The target was the LPS export ABC transporter periplasmic protein LptC from Eisenbacteria bacterium.

Target sequence: MKHNQLTVWIACILSVFAFACGSEETPVGGPIDGPDRARQIVENAVMRETSVKGLLYVLRADKVLSYEEDEPTELRELTLHFYDGDDSVRSILTSRRGHIDPKSDLLVAEDSVVVVTPEGDRLETEKLEWDPKTERVRTDLPFTLYREVDVVTGVGIEADPDLGSYSVFKELRAVVRDAPDLEEIDDDDGR

Starting minibinder sequence: EEKELTLEEFAEYIEKLAEENEDLDFTFEEDVDGDEYTFDIDSENGKFIFYREDGYIIFSYTDENGEEYNFRITKSDEEEEQ

The predicted pose of the binder on its target:
Amino acid sequence: MKHNQLTVWIACILSVFAFACGSEETPVGGPIDGPDRARQIVENAVMRETSVKGLLYVLRADKVLSYEEDEPTELRELTLHFYDGDDSVRSILTSRRGHIDPKSDLLVAEDSVVVVTPEGDRLETEKLEWDPKTERVRTDLPFTLYREVDVVTGVGIEADPDLGSYSVFKELRAVVRDAPDLEEIDDDDGR
Amino acid sequence: EEKELTLEEFAEYIEKLAEENEDLDFTFEEDVDGDEYTFDIDSENGKFIFYREDGYIIFSYTDENGEEYNFRITKSDEEEEQ
Repeated sequence: MKHNQLTVWIACILSVFAFACGSEETPVGGPIDGPDRARQIVENAVMRETSVKGLLYVLRADKVLSYEEDEPTELRELTLHFYDGDDSVRSILTSRRGHIDPKSDLLVAEDSVVVVTPEGDRLETEKLEWDPKTERVRTDLPFTLYREVDVVTGVGIEADPDLGSYSVFKELRAVVRDAPDLEEIDDDDGR
Repeated sequence: EEKELTLEEFAEYIEKLAEENEDLDFTFEEDVDGDEYTFDIDSENGKFIFYREDGYIIFSYTDENGEEYNFRITKSDEEEEQ
């Protein structure tokens, strides 16, 4: 069990936060950015998690906005790489926004969420939760999954991050392109 | 247990199951050119798995009583060497 390592990485976020920020900065007078109540803003943040077998994931965000202890940490323009135990990329999740729930440590990706795999599978939705403890991703919202030549849609999905195993909750629709042999006989024409 | 069916056999099986189960809605459409198939499957209390593996489709349906129906859906796209 590597609980101490998990705790160290979470603390590294806080340490980087404290060192990188120049904590006396007050975002005053800017009419542009919304969360002027943020206690700290870190730009170009990187967070890694490792195990005895290697890299588990790397989370990057253009901005991380921290508020009070019991408020979600917000992220802007996030990219999350999931790794297999041999340091190869398992899949990549991106979204325009996200937040980390302070109680559950769930990462909630929001706004144009996309997951892609090296096999070329692609999941699209507007919100996707990732639980680092179970390593499952989930949404209750509509999704589209492109898999080879197939298109699968539905309302709600739970999956492994590599999209290799998943369950659809409601309204499953699958568009399957046929292999050539079922309908290709008449292609040979009627000679 | 997993049943091996062609696309048409699968559609007939699920369509019959939906006739017997008010909680399961199923429709199946073949595109005009016959090279695309659309499955619409919904259940208020069930859940589904659908993915492609090695040229066949895996589909599972679990109904509201927890009963599982597992299918491997094949295409007769190649002759098995006989």

Nothing here was measured experimentally; the structures and binding effects are all computational predictions.

## Variant 1: E36P/K47R

With E36P/K47R in the binder, predicted binding weakened sharply. E36, in strand 3, had rested against target V175 and formed a salt bridge with target R177, while K47 in strand 4 only grazed the target. The variant could not be placed reliably and was dropped. Proline probably disturbed the strand, though the two mutations were not separated.

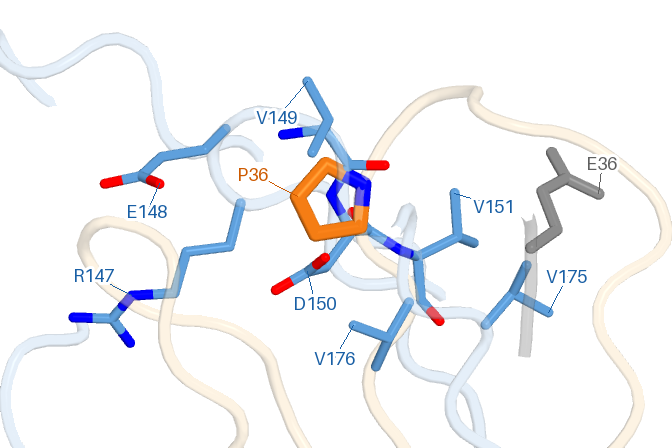
E36P laid onto the earlier pose near target D150, V175 and V176, with the old side chain gray, the new one orange and target residues blue. Each close-up shows one of several predicted models, with close polar atoms joined by dashes; the description keeps to bonds found in a majority of the models.

## Variant 2: D42T

The D42T mutation left predicted affinity about the same and was not kept. In strand 3, D42 had hydrogen-bonded to the backbone of target E171, at the price of bringing two negative charges together. Threonine removed both bond and repulsion, and binder S43 gained a backbone hydrogen bond to target K170. Binder F59 and K75 lost their packing on target L172 and A179, respectively, so gains and losses may have cancelled.

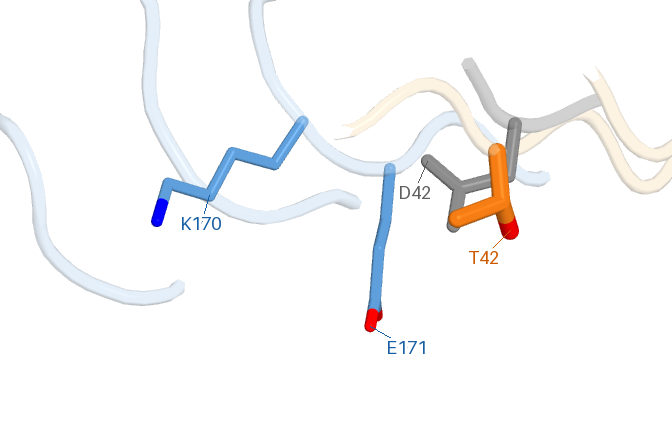
D42T beside target K170 and E171.

## Variant 3: E4N

Against the target, the E4N variant was predicted to perform on par with the running best. Neither side chain made lasting target contact from this strand 1 position, so removing the charge presumably mattered little. E4 stayed.

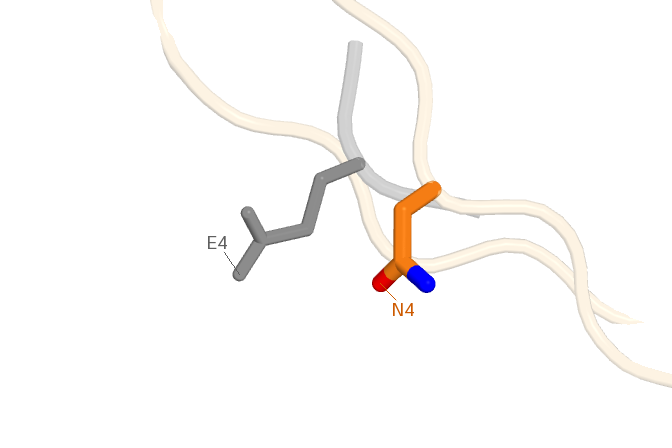
E4N, with no target residue near enough to draw.

## Variant 4: F39W/I49L

When F39W/I49L was introduced, modelled binding weakened, and the pair was discarded. In strand 3, tryptophan kept the backbone hydrogen bond to target A174 but lost phenylalanine's packing on target A174 and V176. In strand 4, residue 49 moved from target S167 to Y166, which binder F50 now also leaned against. The larger ring may have suited that small hydrophobic patch poorly, but leucine could share the blame.

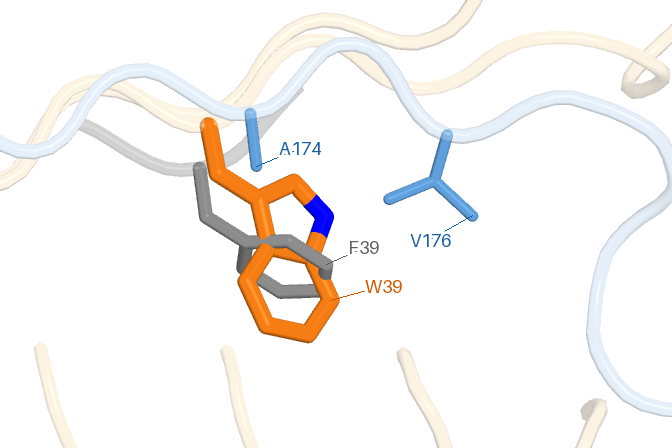
F39W with target A174 and V176.

## Variant 5: D35Y/F48V

The D35Y/F48V mutations were predicted to spare affinity. Loop residue 35 kept its backbone hydrogen bond to target D178 and, as tyrosine, reached target L182. In strand 4, V48 still paired with target V168 but lost the packing on target L172; binder F59 and K75 also lost their packing. The new hydrophobic contact perhaps offset these losses. Neither mutation was retained.

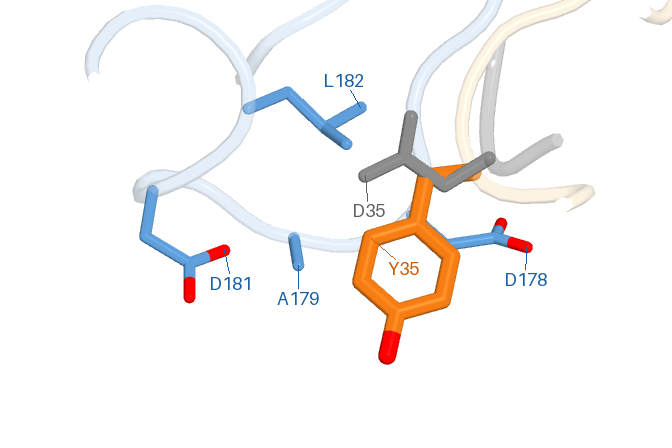
D35Y near target D178, A179 and L182, with the old binder laid onto the new pose.

## Variant 6: F39I/F48P

The F39I/F48P variant performed far worse than the running best in the predictions and was rejected. It removed two aromatic rings, one lying on target A174 and V176, the other on target L172. No dependable model of the complex emerged, so there were no new contacts to say which change did the damage.

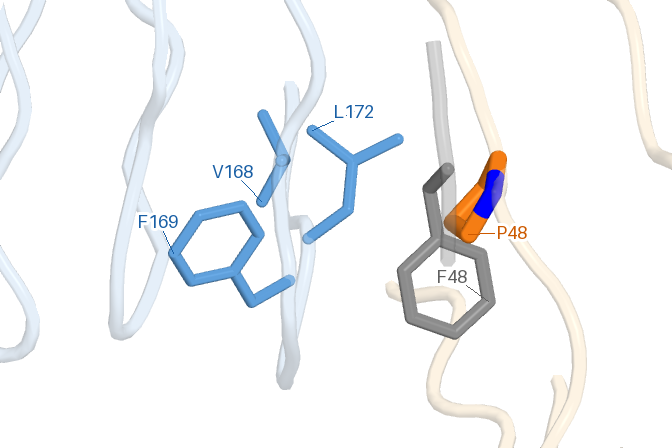
F48P with target V168, F169 and L172.

## Variant 7: E36F/D42H

With E36F/D42H introduced, predicted binding stayed about the same. F36 still lay against target R177 but gave up the salt bridge and the contact with target V175. H42 only brushed target E171, while binder S43 and E44 gained a backbone hydrogen bond and a salt bridge, respectively, with target K170. Binder F59 and K75 again lost their packing. It looked like an even trade and was not adopted.

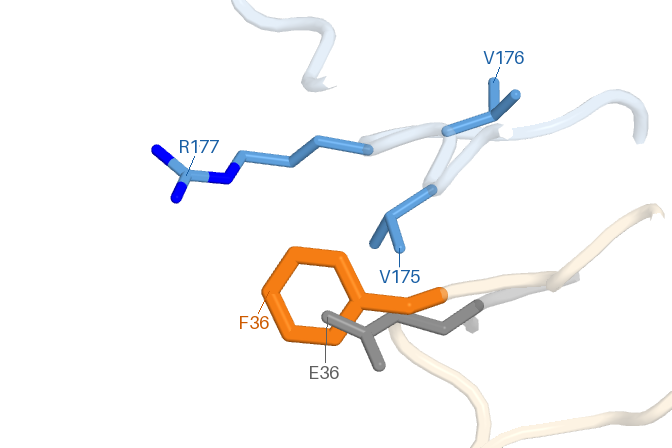
E36F beside target V175, V176 and R177, with the old binder laid onto the new pose.

## Variant 8: F48P/I49R

The F48P/I49R mutations made little difference to computed affinity and were set aside. P48 kept a backbone hydrogen bond to target V168, as proline can through its carbonyl, and packed against target V168 and L172. R49 lay along target Y166 and S167 and hydrogen-bonded to the former's backbone. That may have compensated for binder F50 losing its packing on target V152, and binder F59 on target L172.

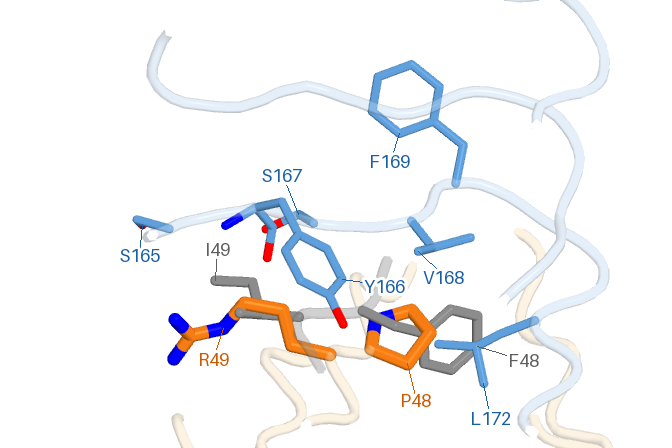
F48P/I49R with target Y166, S167, V168 and L172.

## Variant 9: Y37E/S76M

Against the target, Y37E/S76M was predicted to match the running best. In strand 3, E37 preserved the backbone hydrogen bond to target V176 and also packed against it, suggesting that the pairing did not need a ring. Residue 76, in helix 2, had no stable target contact either way. Neither mutation went forward.

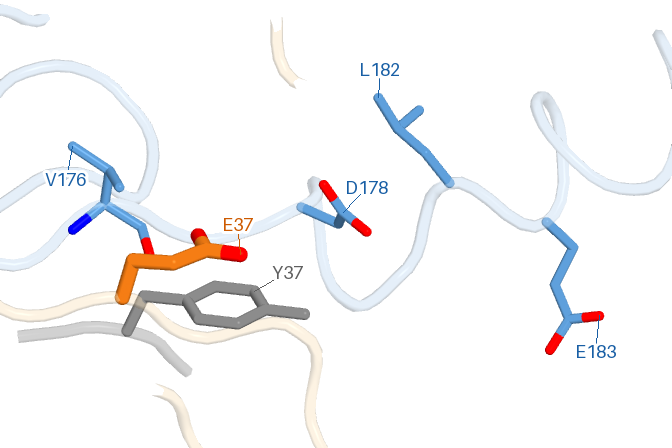
Y37E near target V176, D178 and L182.

## Variant 10: E30K/R52Q

When E30K/R52Q was introduced, modelled binding hardly changed. Residue 30, in strand 2, remained outside the interface. In strand 4, glutamine lost arginine's salt bridge to target D150 and its hydrogen bond to the backbone of target R177. The pose shifted, bringing binder Y51 onto target S165 and taking binder K75 off target A179. The contacts did not fully explain why these losses cost so little. The running best stood.

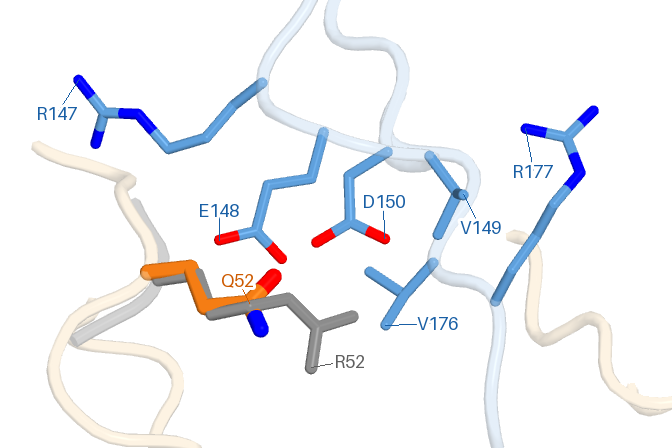
R52Q with target R147, E148, D150 and R177.

## Variant 11: F39L

The F39L mutation spared predicted affinity but was not kept. Like tryptophan, leucine held the backbone hydrogen bond to target A174 while losing the packing on target A174 and V176. Loss of that packing alone therefore seemed insufficient to explain the F39W/I49L result.

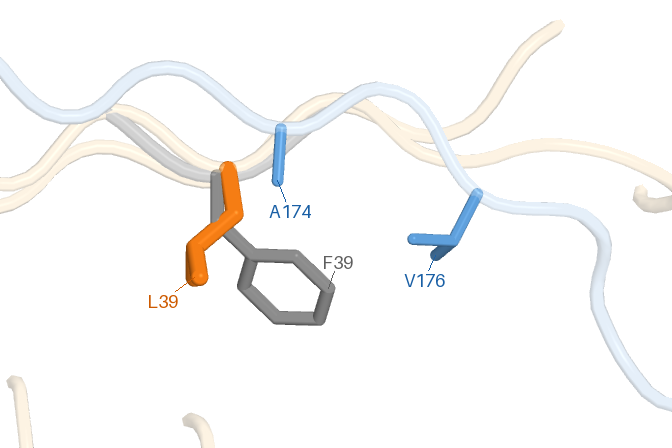
F39L with target A174 and V176.

## Variant 12: F48P

The F48P variant was predicted to perform worse than the running best and was dropped. Proline retained both the backbone hydrogen bond to target V168 and the packing on target L172, so the contacts offered no clear cause; strain in the strand was one possibility. Comparison with variant 8 suggested that I49R had made up for a cost of proline.

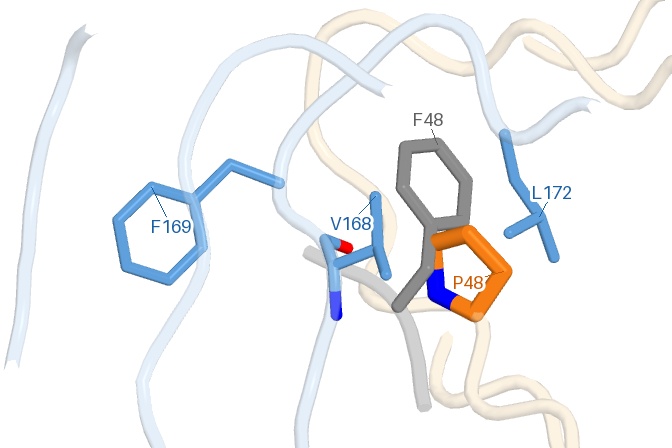
F48P beside target V168, F169 and L172.

## Variant 13: I41V/I49K

With I41V/I49K in the binder, predicted binding improved, and this became the running best. In strand 3, the smaller V41 kept both the backbone pairing and the packing with target L172. K49 lay against target Y166, whereas isoleucine had touched target S167. Lysine's long, positively tipped chain suits an aromatic neighbour, but leucine and arginine had also reached that tyrosine in variants that brought no gain. Neither mutation could be credited alone.

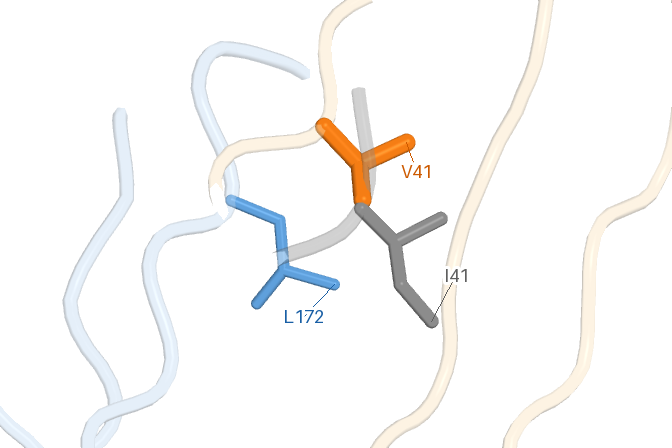
I41V against target L172.

## Variant 14: F50N

The F50N mutation severely compromised predicted affinity and was rejected. From strand 4, F50 had spanned target V152, A174 and V176 and made a backbone hydrogen bond to target Y166. Asparagine managed only glancing contacts. A small polar side chain probably left this hydrophobic patch poorly covered.

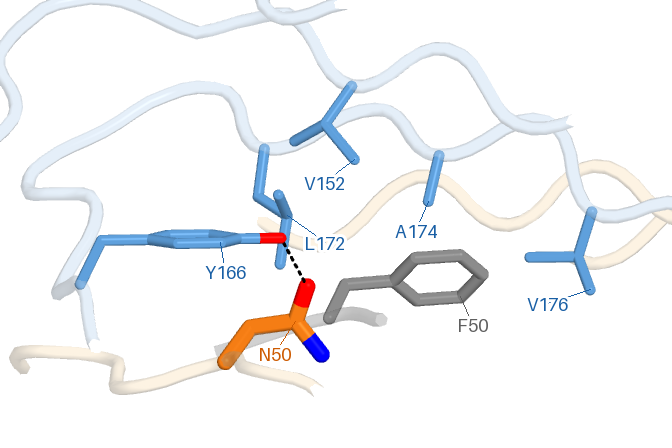
F50N among target V152, Y166, L172, A174 and V176.

## Variant 15: T74S

Against the target, T74S came out level with the running best in the predictions. This strand 6 position had no persistent target contact before or after, so the lost methyl group apparently mattered little. Threonine stayed.

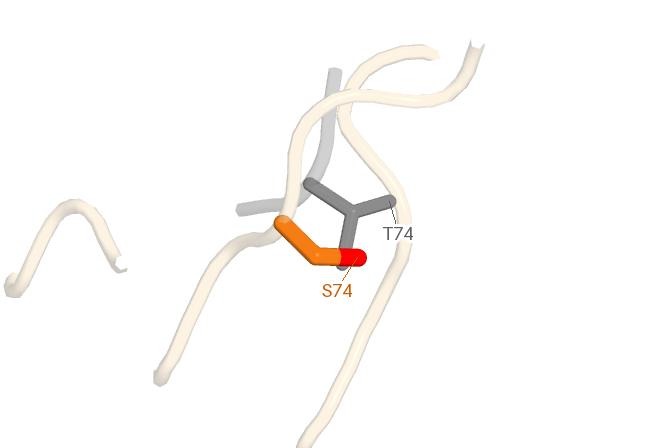
T74S, with no target residue close enough to show.

## Variant 16: I57P

When I57P was introduced, modelled binding improved, and the mutation was carried forward. In strand 5, isoleucine had packed against target V176, which proline scarcely reached. Binder F39 also lost its packing there, while binder F50 gained contact with target D150. Proline may have let the sheet settle differently, but the contacts did not clearly account for the gain.

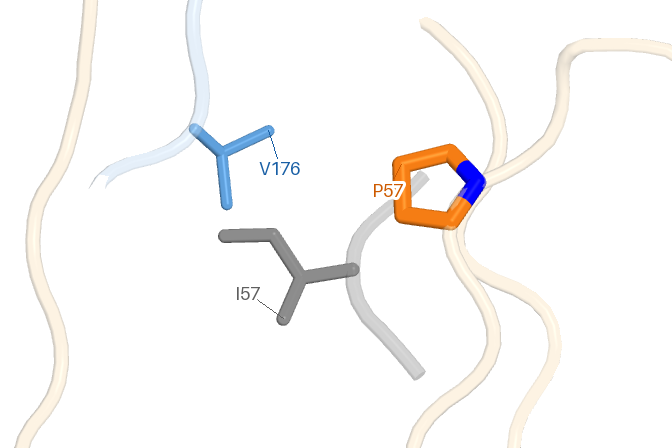
I57P near target V176.

## Variant 17: D40T/D42T

The D40T/D42T mutations boosted predicted affinity and were kept. In strand 3, T40 gave up the salt bridge to target R173 but packed against both that arginine and target E171. T42 lost the hydrogen bond to target E171, along with the charge repulsion. Binder S43 gained a backbone hydrogen bond and E44 a salt bridge, both to target K170, and binder K47 settled against target F169.

Threonine favors strands, and shedding two carboxylates near a glutamate plausibly helped. Since D42T alone had been neutral in the starting design, the gain presumably depended on D40T or on the intervening mutations.

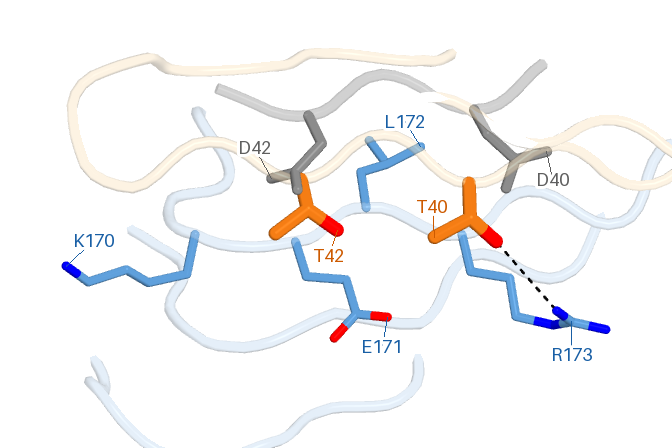
D40T/D42T with target K170, E171, L172 and R173.

## The final design and the target's preferences

The best design overall was variant 17, carrying D40T/I41V/D42T/I49K/I57P. It was predicted to bind far better than the start, with a confidently modelled interface.

Final sequence: EEKELTLEEFAEYIEKLAEENEDLDFTFEEDVDGDEYTFTVTSENGKFKFYREDGYPIFSYTDENGEEYNFRITKSDEEEEQ

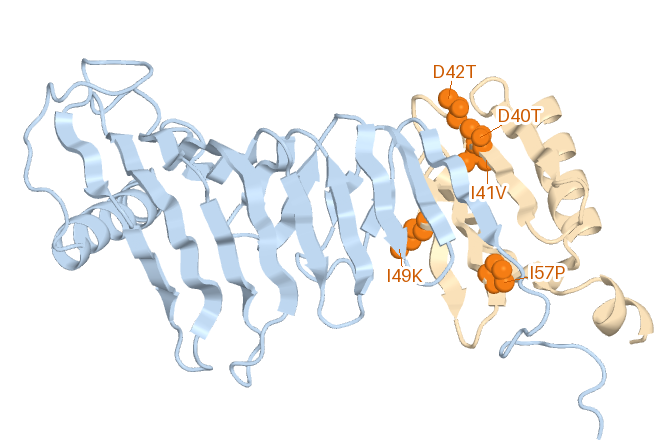
The final complex, with the target pale blue, the binder pale orange and the mutated side chains as orange spheres.

The predictions favored a binder that paired backbone to backbone with two target segments. Binder residues 35, 37, 39, 41 and 43 bonded to target D178, V176, A174, L172 and K170, respectively, while binder 48 and 50 bonded to target V168 and Y166.

The clearest side-chain preference was at binder 50, where phenylalanine covered target V152, L172, A174 and V176. Around it, the models favored hydrophobic binder residues: phenylalanine or leucine at 39, valine at 41 and phenylalanine at 48. The best design also had lysine at 49 against target Y166, neutral threonines at 40 and 42 near target E171, and proline at 57. Salt bridges joined binder E36, E44 and R52 to target R177, K170 and D150, though variants lacking the first or last held their own.

The changes to avoid, on these predictions, were a small polar residue at binder 50 and proline at 48 on its own. Proline at 36 and tryptophan or isoleucine at 39 were also suspect, although each was tested only alongside another mutation.